Student: A phenylalanine ring on a helix marks this site on the N-terminal domain of an alphaproteobacterial NifU, an iron-sulfur cluster assembly protein.

The target is: MEQIYQDRILVFARAARDATPLENATHRASVSNPTCGDRVDISLIVEGDRIRAVSAAVRGCALCEAGAGLLMGSLDDMPLQTLDDMRADLTAWLGGEDKADINGDVAVFEPVRAIRNRHKCVTLAFEAGVKALSADGDAG

The starting nanobody is: EVQLVESGGGLVQAGESLRLSCAASGSVPIVLSVGWYRQPPGKQREGVAAIDILGRLIYAESVKGRFAISKANAKNTVYLQMNSLRPEDTAVYYCKVRGVEESYWGQGTQVTVSS

Tutor: Its CDR1 and CDR3 both meet that ring, the target's Phe12, numbering each chain sequentially. Structures and outcomes here are all computed, with nothing measured in a lab. Every swap is in the nanobody, made on the parent sequence, the best so far.

Student: Take R56G in CDR2. Arg56 lies against the target's Asp85 and forms a salt bridge with Asp89.

Tutor: The modelled interaction gets much stronger, so this becomes the parent sequence. Glycine makes no lasting contact, but binder Leu54 reaches target Trp93, and binder Ile58 reaches Thr82. The loop probably settles into better nonpolar contact.

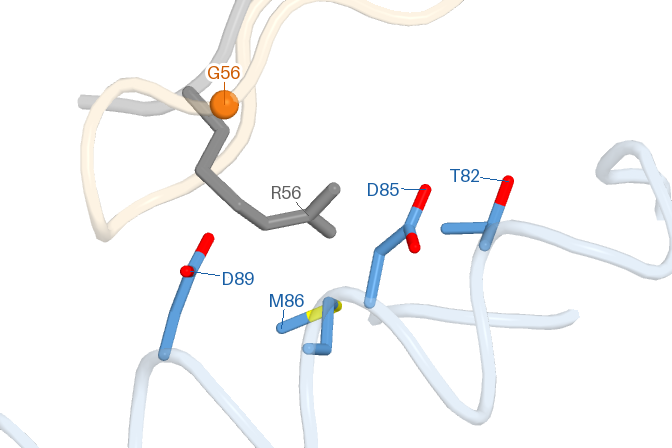
R56G near target Asp85 and Asp89, with the old side chain gray, the new one orange and target residues blue. Only one of the repeated predictions is pictured each time, with dashes for its possible hydrogen bonds; the discussion ignores those that don't recur across predictions.

Student: What about R98K with E101T in CDR3? Arg98 hydrogen-bonds to the target backbone at Gly73 and Asp76, while Glu101 has no stable partner.

Tutor: That design ranks higher, and both swaps stay. Lys98 grazes Gly73, Thr101 brushes target Ala15, and binder Tyr37 gains a hydrogen bond to Asp77. Shedding an unpaired charge may help, but neither swap is isolated.

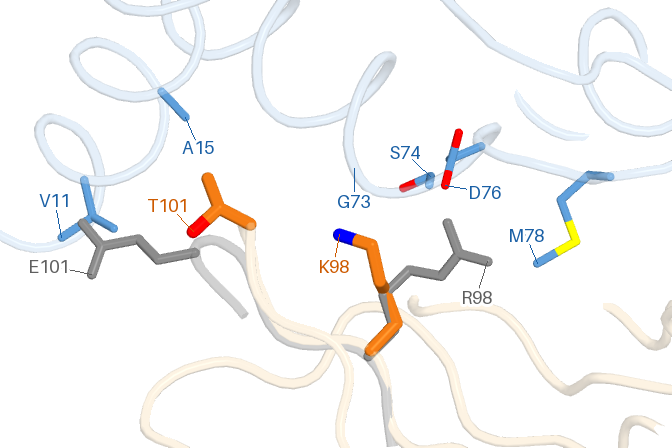
R98K and E101T with target Ala15, Gly73 and Asp76.

Student: And I53F with I58L in CDR2? Ile53 touches the target's Leu70, Asp105 and Val106; Ile58 touches Met78, Pro79 and Thr82.

Tutor: It scores far below the parent sequence. Phe53 reaches more target residues, including Met86 and Phe126, but leaves Asp105, and Leu58 keeps only Thr82. Isoleucine's shape may fit these surfaces better.

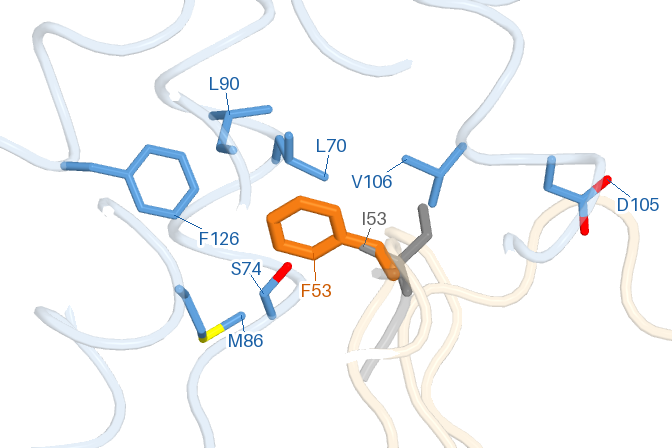
I53F among target Leu70, Met86, Val106 and Phe126.

Student: What does G56R do, given that Gly56 holds no steady contact?

Tutor: The design is predicted to bind more weakly. Arginine bridges to target Asp85 and Asp89, yet binder Leu54 loses Trp93 and Ile58 loses Thr82. In this background, those contacts seem worth more than the salt bridges.

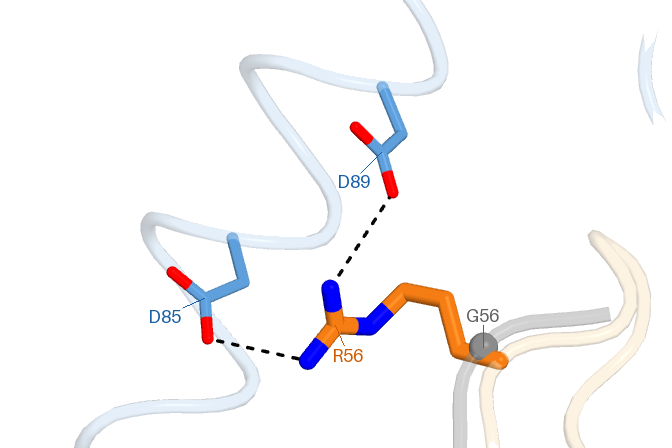
G56R beside target Asp85 and Asp89.

Student: How about I30F in CDR1 with G55R in CDR2? Ile30 rests on the target's Val11, Phe12 and Asp105; Gly55 skims Ala100 and Asp101.

Tutor: It ranks far lower, with no reliable placement on the target. Either larger side chain could crowd its loop.

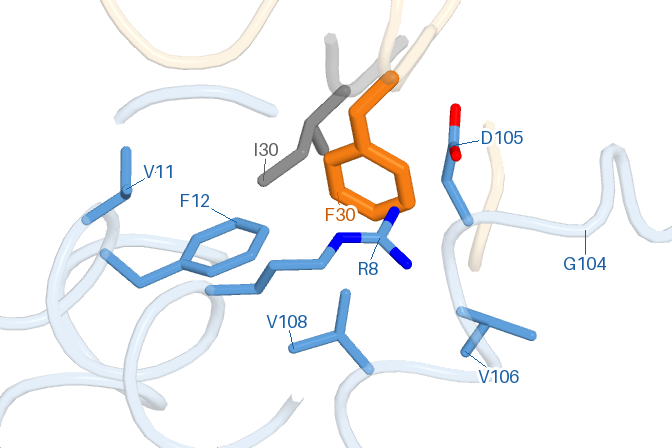
I30F laid onto the earlier design's pose, near target Val11, Phe12 and Asp105.

Student: Take I30L alone, at that same patch of Val11, Phe12 and Asp105.

Tutor: The modelled interaction gets much weaker. Leucine keeps those partners and adds target Arg8, while binder Tyr37 loses its bond to Asp77. The contacts hardly explain so large a drop; perhaps isoleucine's branching near the backbone shapes the loop.

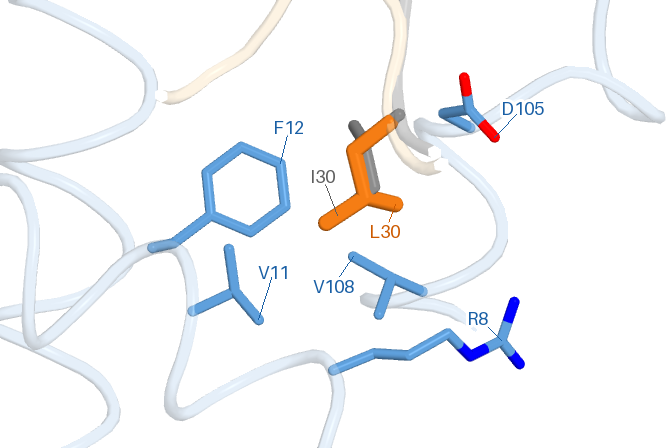
I30L with target Arg8, Val11, Phe12 and Asp105.

Student: What of I30G, L32F and V100I? Ile30 and CDR3's Val100 both touch target Val11 and Phe12, while CDR1's Leu32 touches Phe12 and Gly73.

Tutor: That scores far below the parent sequence, and its position is uncertain. Removing one side chain and enlarging two plausibly spoils the fit around Phe12.

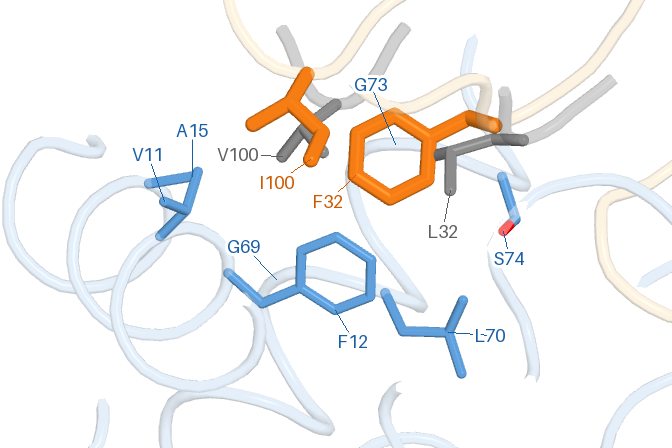
L32F and V100I around target Val11, Phe12 and Gly73.

Student: Consider P29L, L32Y and I58M. CDR1's Pro29 grazes target Arg8 and Asp105, Leu32 meets Phe12 and Gly73, and Ile58 covers Met78, Pro79 and Thr82.

Tutor: The design ranks far lower, without a dependable binding arrangement. Tyrosine may be too bulky, or losing proline may loosen CDR1; the three effects cannot be separated.

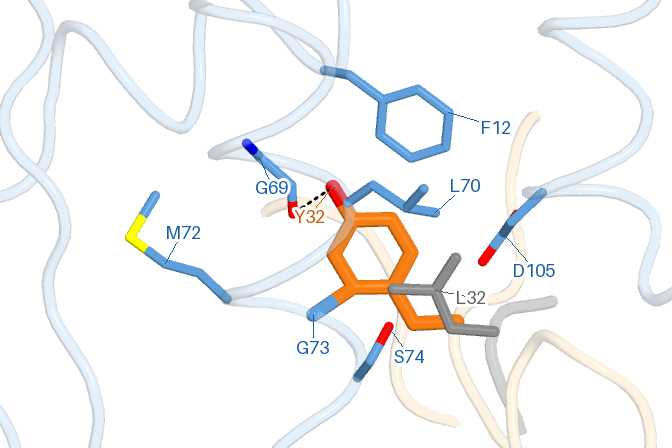
L32Y near target Phe12, Leu70 and Gly73.

Student: And I53F by itself, replacing the isoleucine against target Leu70, Asp105 and Val106?

Tutor: It is predicted to bind more weakly. Phe53 adds target Ser74, Met86 and a backbone hydrogen bond with Asn103, but loses Asp105, and binder Tyr37 releases Asp77. The ring may shift the nanobody. Since the earlier pair fell further, I58L probably carries its own cost.

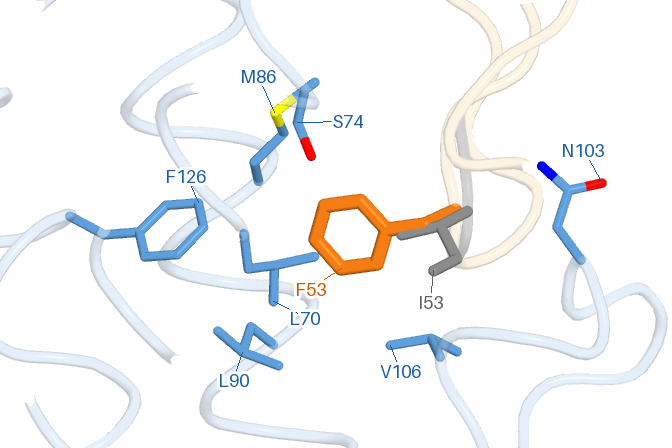
I53F with target Leu70, Met86, Asn103 and Val106.

Student: What about L32V with V100I? Leu32 contacts target Phe12 and Gly73; Val100 contacts Val11 and Phe12.

Tutor: The modelled interaction gets much weaker. Ile100 keeps both partners, whereas Val32 retains only Gly73. Falling short of Phe12 is a plausible cause, though V100I may contribute.

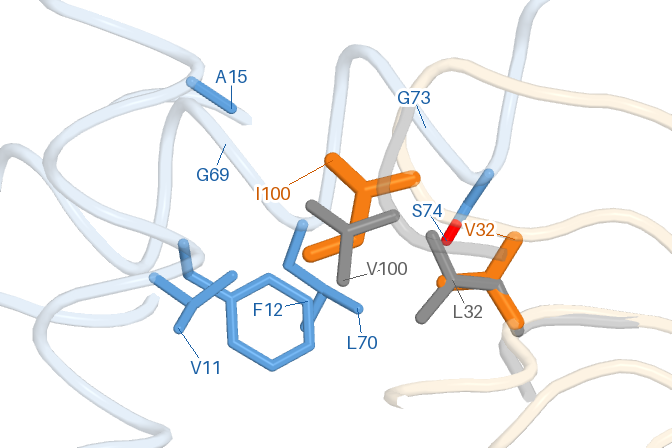
V100I and L32V near target Val11, Phe12 and Gly73.

Student: Take K98L, where the lysine only brushes target Gly73.

Tutor: It ranks far lower, and no trustworthy complex emerges. Leucine cannot donate a side-chain hydrogen bond or complement the nearby target Asp76, which may matter more than that light contact suggests.

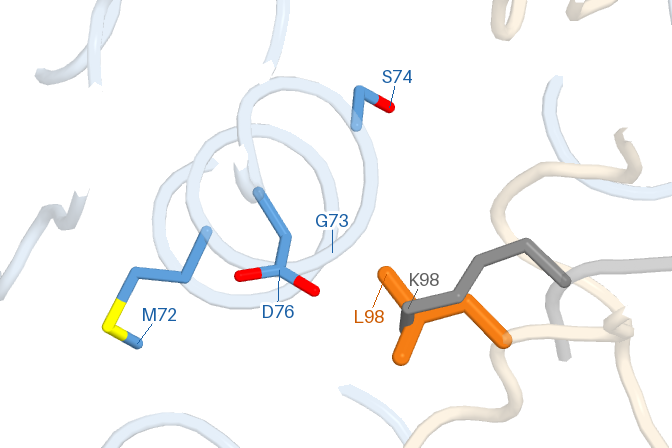
K98L beside target Gly73 and Asp76.

Student: How do S33Y, D52N and G56R fare together? CDR1's Ser33 grazes target Met78, CDR2's Asp52 touches Met86 close to the like-charged Asp89, and Gly56 has no regular partner.

Tutor: The design scores above the parent sequence and replaces it. Tyr33 lies against target Ser74 and Met78 and hydrogen-bonds to Asp76, which also gains a salt bridge from binder Lys96. Asn52 removes a likely repulsion, and Arg56 bridges to Asp85 and Asp89, now with the Trp93 and Thr82 contacts intact. Since G56R alone hurt, its companions probably either outweigh its cost or accommodate it.

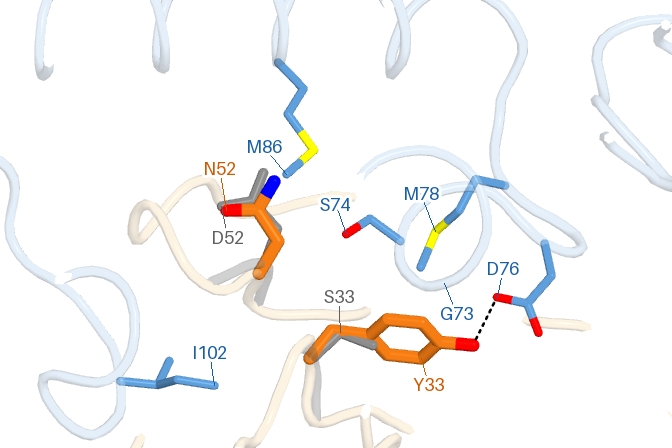
S33Y and D52N with target Ser74, Asp76, Met78 and Met86.

Student: And I30R with L54P? Ile30 now touches target Arg8, Phe12 and Val108; CDR2's Leu54 sits among Met86, Asp89, Leu90, Trp93 and Val106.

Tutor: That ranks far lower, with no convincing placement. Arginine would bring positive charge near Arg8, while proline would constrain the backbone and give up leucine's reach. Either could be responsible.

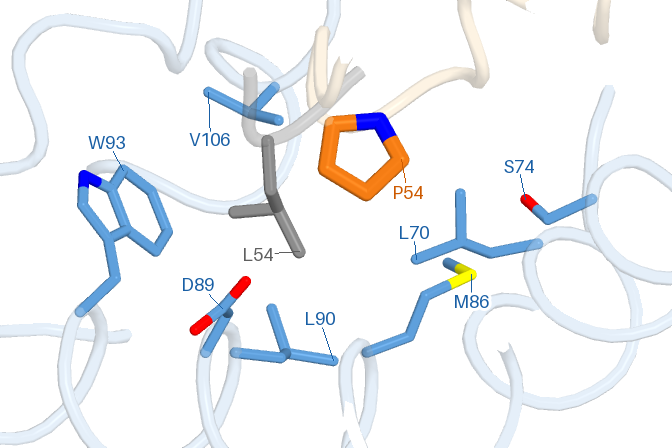
L54P among target Met86, Leu90, Trp93 and Val106.

Student: What about K98R, with Lys98 now hydrogen-bonded to the target's Gly73 backbone?

Tutor: It scores about level with the parent sequence, which stays unchanged. Arginine touches Gly73 and forms a salt bridge with Asp76, while binder Val34 loses target Ile102. Either long, positive side chain seems to serve.

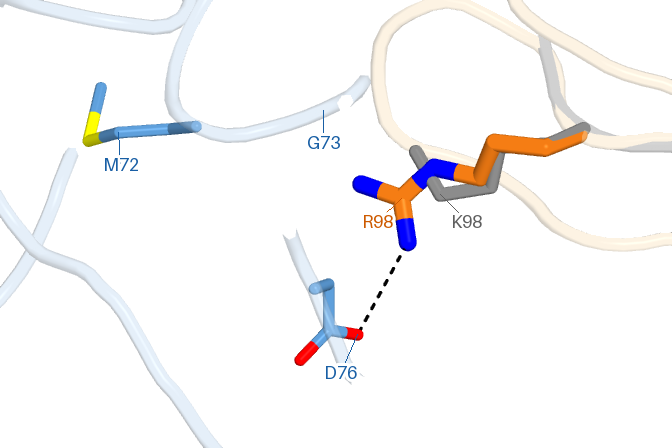
K98R near target Gly73 and Asp76.

Student: Consider Y33V, I53K and V100M. Tyr33 engages target Ser74, Asp76 and Met78, Ile53 meets Asp105 and Val106, and Val100 meets Val11 and Phe12.

Tutor: It scores far below the parent sequence, and its docking is unresolved. Losing tyrosine's hydrogen bond, putting a charge into a largely nonpolar patch and lengthening residue 100 could each contribute.

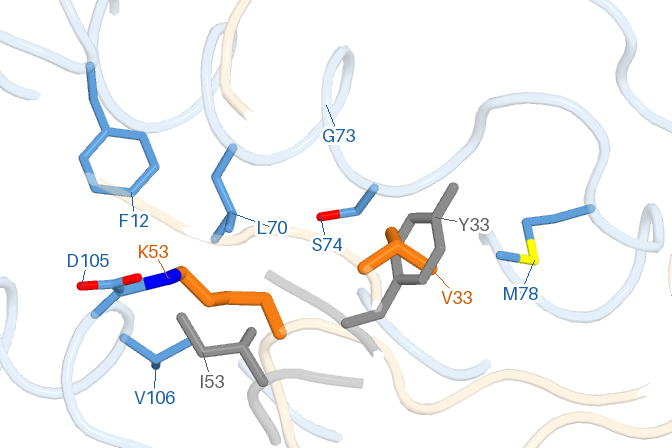
I53K and Y33V with target Ser74, Met78, Asp105 and Val106.

Student: Which design comes out on top?

Tutor: The one carrying S33Y, D52N, R98K and E101T, with Arg56 restored. It is predicted to bind far more tightly than the start, with a confidently modelled interface.

Its sequence is: EVQLVESGGGLVQAGESLRLSCAASGSVPIVLYVGWYRQPPGKQREGVAAINILGRLIYAESVKGRFAISKANAKNTVYLQMNSLRPEDTAVYYCKVKGVTESYWGQGTQVTVSS

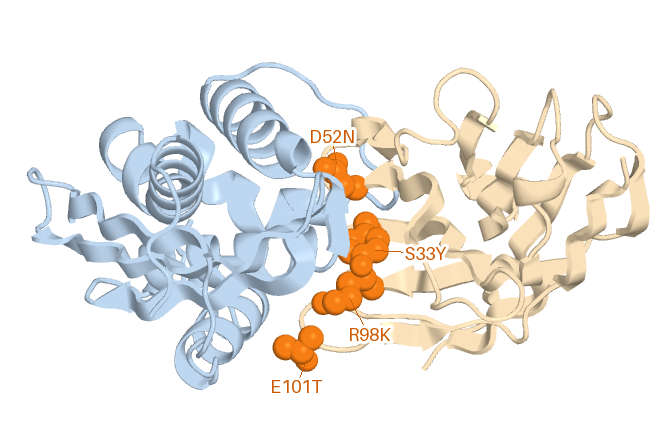
The final complex, target pale blue and binder pale orange, with side chains that differ from the start as orange spheres.

Student: So what does this target want from a binder?

Tutor: The predictions favor closely fitted aliphatic side chains: binder Ile30, Leu32 and Val100 around target Phe12, Ile53 against Val106, Leu54 beside Leu90 and Trp93, and Ile58 over Met78 and Pro79. Near target Asp76, they favor lysine or arginine at binder position 98. Tyr33 and a neutral Asn52 are favored together, while Arg56's value depends on its surroundings. They argue against leucine at 30 or 98, phenylalanine at 53 and, less certainly, resizing residue 32 or adding charge or proline to the nonpolar contacts.